# Shaping a minibinder for PqqD

PqqD from Tistrella is a small peptide chaperone involved in making the cofactor pyrroloquinoline quinone. The site considered here covers a set of its strands, their connecting loops and a neighbouring patch between helices. All structures and binding changes described below are predictions from a computational model, and none was observed in an experiment.

Target sequence, which may be one domain of the protein: MNGGELPDPSARPRLARGVRLRQDPVRNRIILLAPESVIEANPSALAVLKACTGEVTIAAMAADLAARFGADRALVEADIRRLIADLVRRRLVVLA

Starting binder, 73 residues: MDLNEVGSADDGEFGYLFKQIKKYKKEMEEEGVKVSEEEYDQFIIDSAYDFKENMHKDADKILKKYVEEIRNK

Predicted starting complex, target first:
């Protein structure tokens, strides 16, 4: 691994072009929708995706989510970094 | 934090589904049928869920038939 694939906590992720969060009223959930994929996200992943505007650092996301869920900030930050790395690899998120 | 993929063009049979979705959208546009962005997005979502659910139902139906044949031999 060598740690080179995880984004720095100062990164400001945003959803890639054509990727959006869409309300699905039929199934009463929010969908991460891309040109050629349909993805569900659990509440914590969804909170991260909603913050992927290019204006919020991973560190700030971690602080907010840790407070909201009563969780360890360092563990939340690590989880966010792994999620964002996966999304970048899938070309669903870009780092500014 | 978890993502659950309903369907993706990279996943075998869903590749055909997404290809057909694009084909029918293009055909409707050529016919002058206007489809809003919201309607198209919902069409994609509905299609992916229905396709996945129908695959599960078909598999179950096939297996139940096979199991019954084994039980009655």

In the starting model, binder M1 and L3 lay against the target's helices, while the binder's first strand paired backbone to backbone with the target stretch from E36 to N42. The binder's second helix crossed target I31, L33 and V38, near the charged R20, R22, D24 and R27. Each design below was made from the best design so far and compared with it.

## 1. D41Q/D46R

Both changes fell in the binder's second helix. D41 formed salt bridges with target R20 and R22 and packed against R22 and L33. D46 paired with target R27, but also lay close to the like charge of target D24.

The predicted effect was strongly negative, and the starting design stayed in place. No reliable bound structure emerged. Removing two acids and adding an arginine plausibly clashed with this arginine-rich surface, though the two changes could not be judged separately.

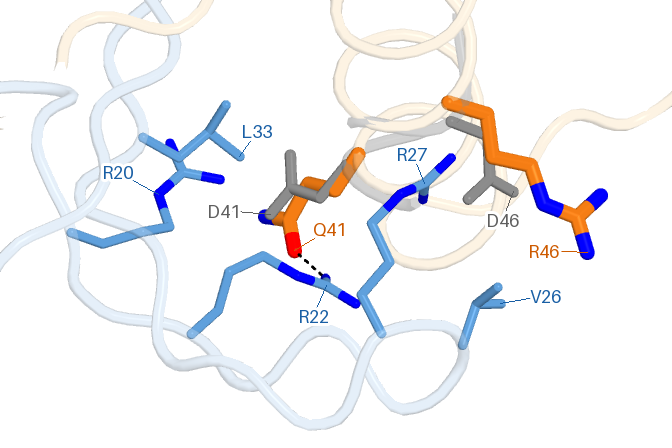
D41Q/D46R near target R20, R22, V26, R27 and L33, with old side chains in gray, new ones in orange and target residues in blue. Only one of the repeated predictions is pictured each time, with dashes for its possible hydrogen bonds; the text goes by what most predictions agree on, which may be fewer bonds.

## 2. D2S/E5T/D46N

Binder D2, just ahead of the first strand, hydrogen-bonded to target N42 through its backbone. E5, within the strand, only grazed target V38 and I39. D46 sat between attraction to target R27 and repulsion from D24.

The modelled interaction got stronger, and this became the best design so far. S2 added a side-chain hydrogen bond to target N42, while T5 packed on I39 and hydrogen-bonded to R90. N46 kept hold of R27 without putting a negative charge beside D24. Binder S8 also traded packing for a hydrogen bond with target S37. Any of the three changes may have contributed, and all were carried forward.

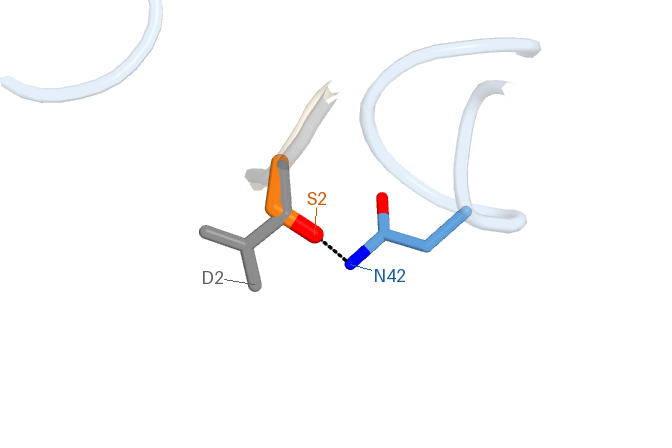
D2S beside target N42.

## 3. S2L/N46D

The binder's S2 hydrogen-bonded to target N42 through both backbone and side chain, and its N46 hydrogen-bonded to target R27.

This pair made the modelled interaction much weaker. L2 packed on N42 but lost the side-chain bond. D46 regained the salt bridge to R27, along with the unfavorable closeness to D24. Binder N4 and S8 lost hydrogen bonds too. Both positions may be better served by neutral polar side chains.

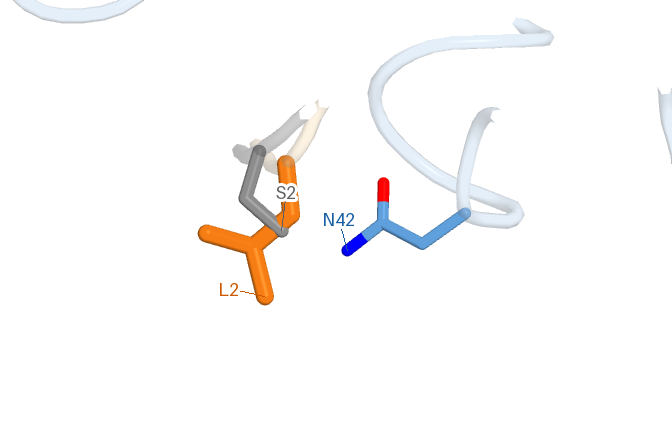
S2L next to target N42.

## 4. K22R/E69K

K22, in the binder's first helix, packed against target E36 and formed a salt bridge with it. E69, in the third helix, had no lasting contact with the target.

The predicted effect was essentially neutral, and neither change was kept. The new arginine preserved the salt bridge, and K69 stayed clear of the interface. Either positive side chain seemed able to partner E36.

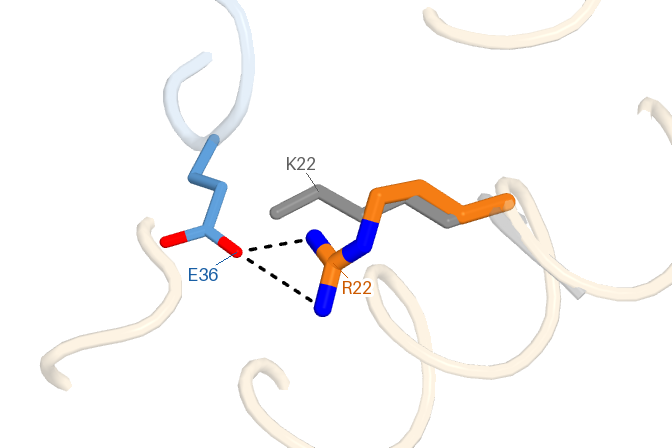
Binder change K22R with target E36.

## 5. N4K/E38D/A48I

Binder N4 held target E40 by backbone pairing and a side-chain hydrogen bond. In the second helix, E38 brushed target R22 and A48 packed on target V38.

The predicted effect was negative. K4 kept only the backbone bond, forming no salt bridge with E40. Binder D38 and D50 did gain salt bridges, to target R22 and R27 respectively. I48 still touched V38, but binder I44 came away from target L33. Extra bulk at 48 may have shifted the helix, at a cost the new charge pairs did not repay.

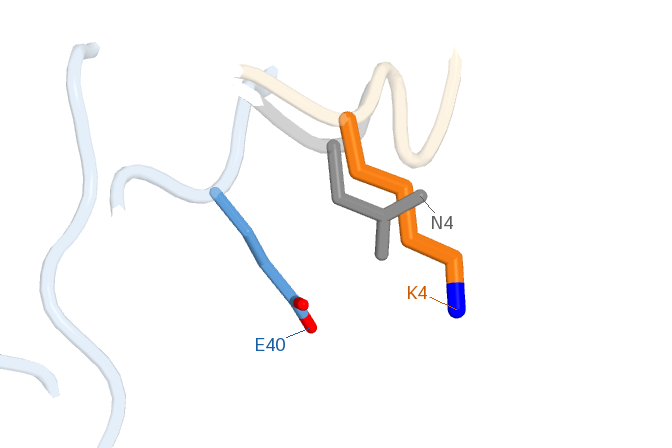
N4K alongside target E40.

## 6. V6A/D50S

V6, in the binder's strand, paired with the backbone of target V38 and packed on V38 and E40. D50, in the second helix, made only glancing contact with target R27.

The modelled interaction weakened sharply. A6 kept its contacts with V38 but no longer reached E40, and S50 made no lasting contact. Alanine buries less surface than valine and favors strands less, which could matter here. Losing an acid near R27 might also have contributed.

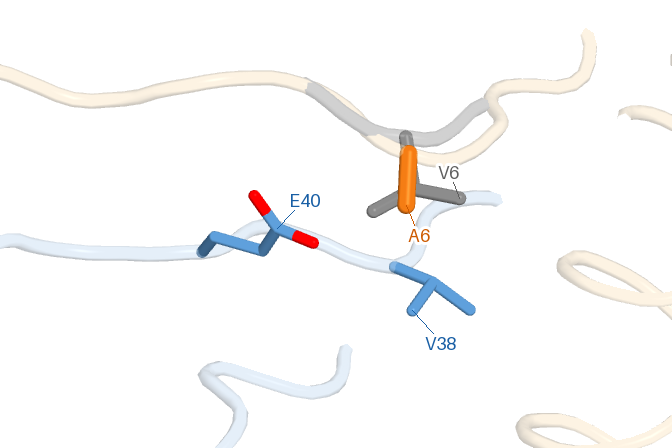
V6A with target V38 and E40.

## 7. I44G/N46E

Both positions lay in the binder's second helix, where I44 packed on target L33 and N46 hydrogen-bonded to target R27.

Together, the changes had a negative predicted effect. G44 lost L33 and hardly reached target V38. E46 formed a salt bridge with R27 but sat near D24, as aspartate had. Lost packing, glycine's tendency to loosen helices and charge repulsion were all possible causes.

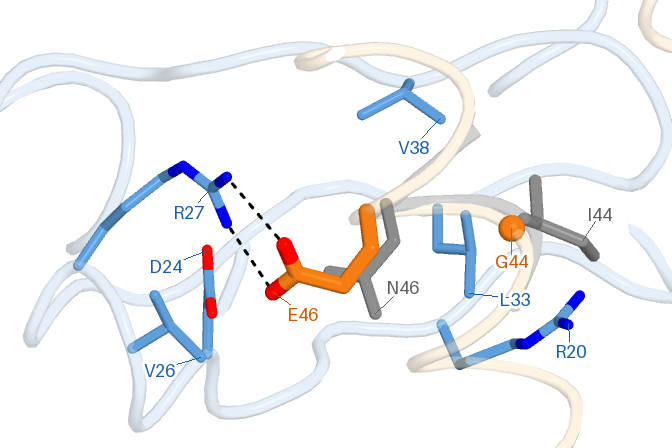
N46E and I44G among target R20, D24, V26, R27, L33 and V38.

## 8. S2M/S8D/A48M

The side chains of binder S2 and S8 hydrogen-bonded to target N42 and S37, respectively. Binder A48 rested on target V38.

The result was a much weaker modelled interaction. M2 kept only backbone bonds, D8 merely packed on S37, and M48 remained on V38. Binder D10 now lay near target E36, a pairing of like charges. The loss of both serine bonds, added negative charge near E36 or crowding at 48 could each have played a part.

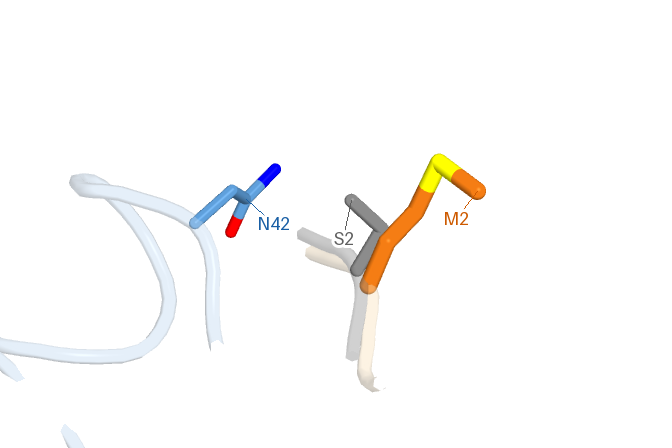
S2M beside target N42.

## 9. A9G/K22I/D41T

Binder A9, just past the strand, packed on target E36 and bonded to its backbone. Binder K22 formed a salt bridge with E36, and D41 did the same with target R20 and R22.

The predicted effect was large and negative. G9 kept just the backbone bond, I22 lost touch with the target, and T41 only packed on target R22. Stripping charge pairs from two parts of the interface at once was a likely reason.

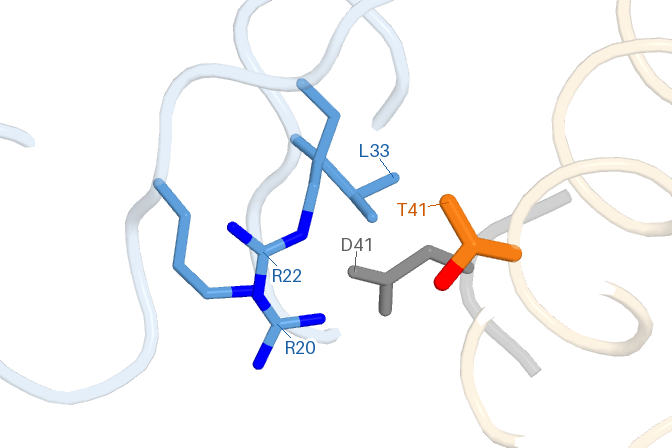
D41T facing target R20, R22 and L33.

## 10. S2G/N4G/I45Y

Binder S2 and N4 made side-chain hydrogen bonds to target N42 and E40. I45, in the second helix, nestled against target R22, D24, I31 and L33.

Here the modelled interaction became far weaker. The glycines kept the backbone bonds but lost those side-chain contacts, and probably made the segment more flexible. Y45 touched target D24, I31 and V38, giving up R22 and L33, while binder Q42 lost its hydrogen bond to D24. The ring may have fitted poorly where isoleucine had sat.

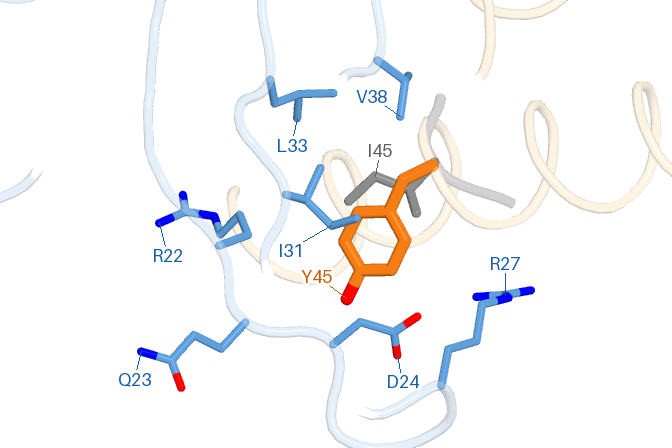
I45Y amid target R22, Q23, D24, R27, I31, L33 and V38.

## 11. L3Y/D41Y

Binder L3 occupied a hydrophobic patch formed by target I39, A41, L83 and L87. Binder D41 paired with target R20 and R22.

The predicted effect was strongly negative, even though both tyrosines made new contacts. Y3 extended to target D86 and R90, hydrogen-bonding to D86. Y41 hydrogen-bonded to R20 and packed on R20, R22 and L33, but the salt bridges were gone. Those contacts may have been a poor substitute for charge pairing, or Y3 may have been too large for its patch.

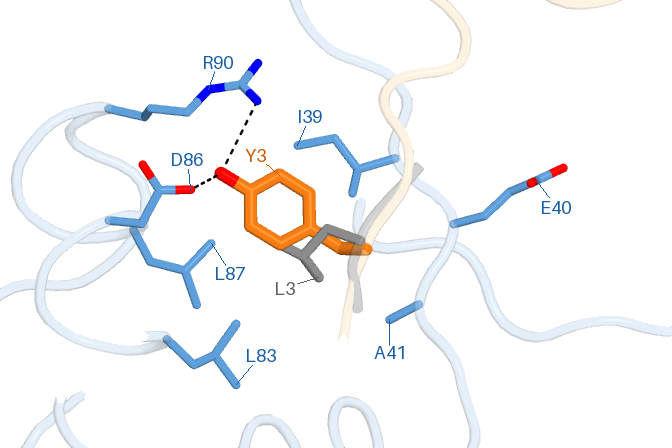
L3Y with target I39, E40, A41, L83, D86, L87 and R90.

## 12. L3Q/G7P/E38N

L3 filled that same target patch, binder G7 paired with the backbone of target V38, and binder E38 lightly touched target R22.

The modelled interaction was far weaker, with no dependable placement of the binder. Glutamine would put a polar group on a greasy surface. Proline lacks a backbone NH and tends to disrupt strand pairing. Either could have been enough to unsettle the complex.

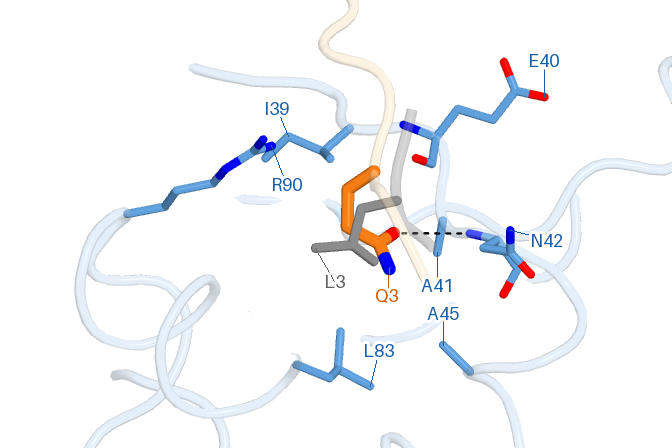
L3Q near target I39, E40, A41, N42, A45, L83 and R90.

## 13. M1L/M55G

Binder M1 lay between the target's helices, against S44, A45, V48, D79, I80 and L83. M55, in a binder loop, had no persistent target contact.

The modelled interaction stayed about the same, and the changes were not retained. L1 touched the same target residues as methionine, while G55 remained off the interface. The pocket appeared to accept either hydrophobic side chain.

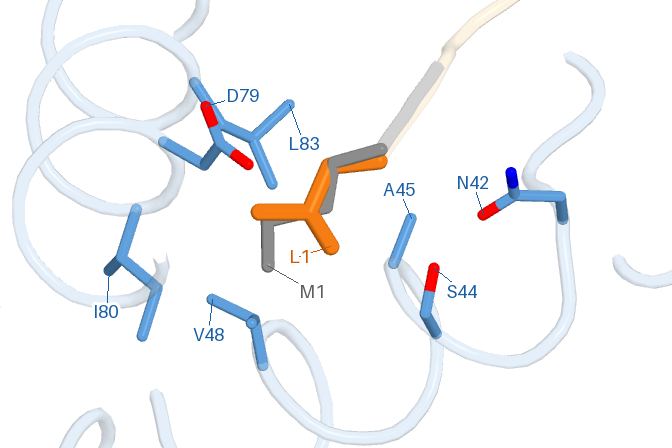
M1L among target N42, S44, A45, V48, D79, I80 and L83.

## 14. A9M/I45M

Binder A9 packed on target E36 and bonded to its backbone. Binder I45 contacted target R22, D24, I31 and L33.

With two methionines, the modelled interaction got weaker. M9 reproduced alanine's contacts, and M45 kept all but R22. Such small differences did not clearly explain the result, although a compact, branched isoleucine may fit position 45 better than a flexible chain.

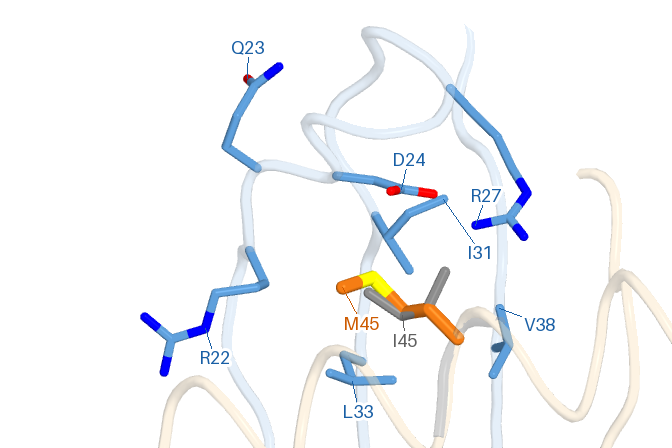
I45M with target R22, Q23, D24, R27, I31, L33 and V38.

## 15. S8T/I44F

S8, at the end of the binder's strand, hydrogen-bonded to target S37. I44, in the second helix, leaned on target L33.

The predicted effect was negative. T8 kept the bond to S37, packed on it and added a bond to the backbone of target E36. F44 spread across target L33, P35 and V38. However, binder F18 lost its packing on S37, and K22 its packing on E36. The larger side chains may have displaced these neighbours.

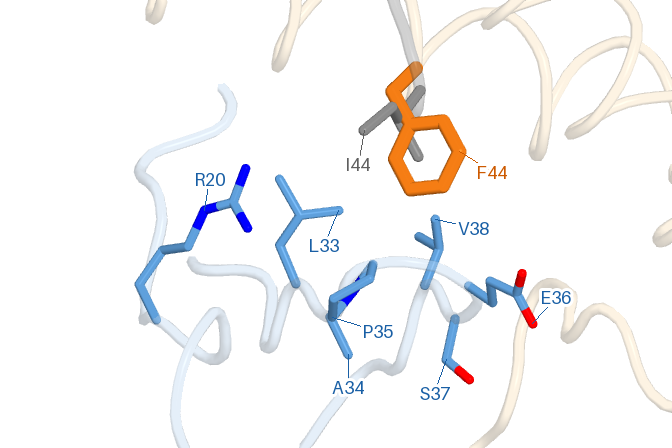
I44F near target R20, L33, A34, P35, E36, S37 and V38.

## 16. L3A/A9V/A48K

Binder L3 packed on target I39, A41, L83 and L87. The binder's A9 and A48 sat against target E36 and V38, respectively.

The modelled interaction became much weaker, and no convincing bound arrangement was found. Alanine at 3 would leave the hydrophobic patch underfilled, while lysine at 48 would press a long, charged side chain against a valine. The role of V9 remained unclear.

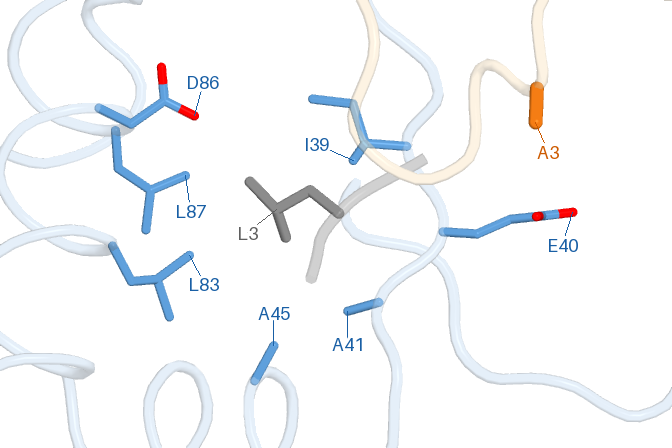
L3A laid onto the earlier design's pose, with target I39, E40, A41, A45, L83, D86 and L87.

## 17. D10E/H56G

D10 and H56 both lay in binder loops, and neither made sustained contact with the target.

The predicted effect was positive, making this the best design so far. E10 and G56 also stayed off the target. Elsewhere, binder L3 gained packing on target D86 and R90, and F18 on target V38. Binder N4 and V6 lost their side-chain contacts with target E40, and S8 lost its bond to target S37. The contacts did not explain the gain, which may have come indirectly from the shape of the loops.

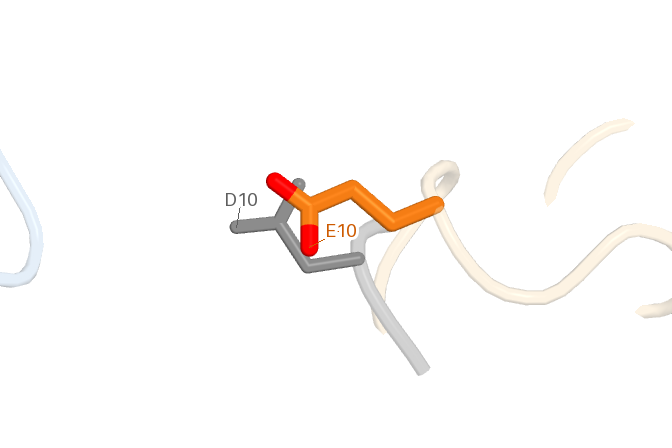
D10E, with no target residue close enough to be drawn.

## The resulting binder

Design 17 was the best overall, carrying D2S/E5T/D46N from design 2 together with D10E/H56G. Its modelled interaction was much stronger than that of the starting design, and its interface was predicted with confidence.

Final sequence: MSLNTVGSAEDGEFGYLFKQIKKYKKEMEEEGVKVSEEEYDQFIINSAYDFKENMGKDADKILKKYVEEIRNK

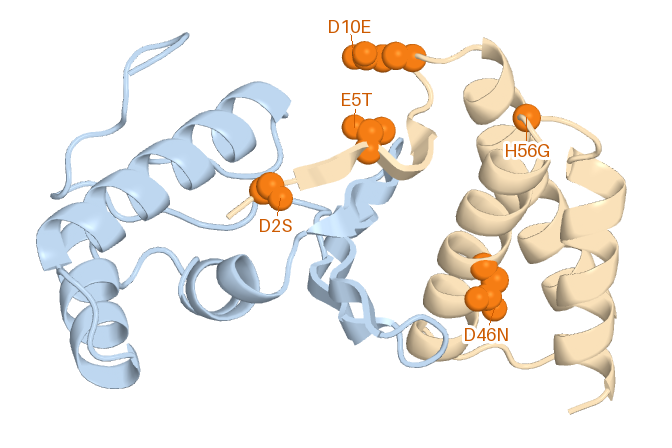
The final complex, with the target in pale blue, the binder in pale orange and side chains that differ from the start as orange spheres.

## What this target wants

Because the changes came in groups, preferences at single positions remain inferences. The predictions favored hydrophobic anchors against the target's helices: methionine or leucine at binder position 1, and leucine at 3. Designs with tyrosine, glutamine or alanine at 3 all fared much worse.

They also favored an intact strand pairing along target E36 to N42, with binder S2 bonding to N42, T5 reaching I39 and R90, and V6 covering V38. Proline in that strand looked risky. The side-chain bonds of binder N4 and S8 seemed dispensable, since the best design lacked them. At binder 22, lysine and arginine both paired with target E36.

In the binder's second helix, the predictions favored aspartate at 41 facing target R20 and R22, joined in the final model by binder E37. At 46, between target R27 and D24, neutral asparagine was preferred to a charge. Isoleucines at 44 and 45 and a small alanine at 48 suited the hydrophobic strand surface, with binder Q42 and Y49 hydrogen-bonding to target D24 and E40 at its edges. The moves to avoid, by these predictions, were giving up the acid at 41 and enlarging already fitted side chains just to add contacts.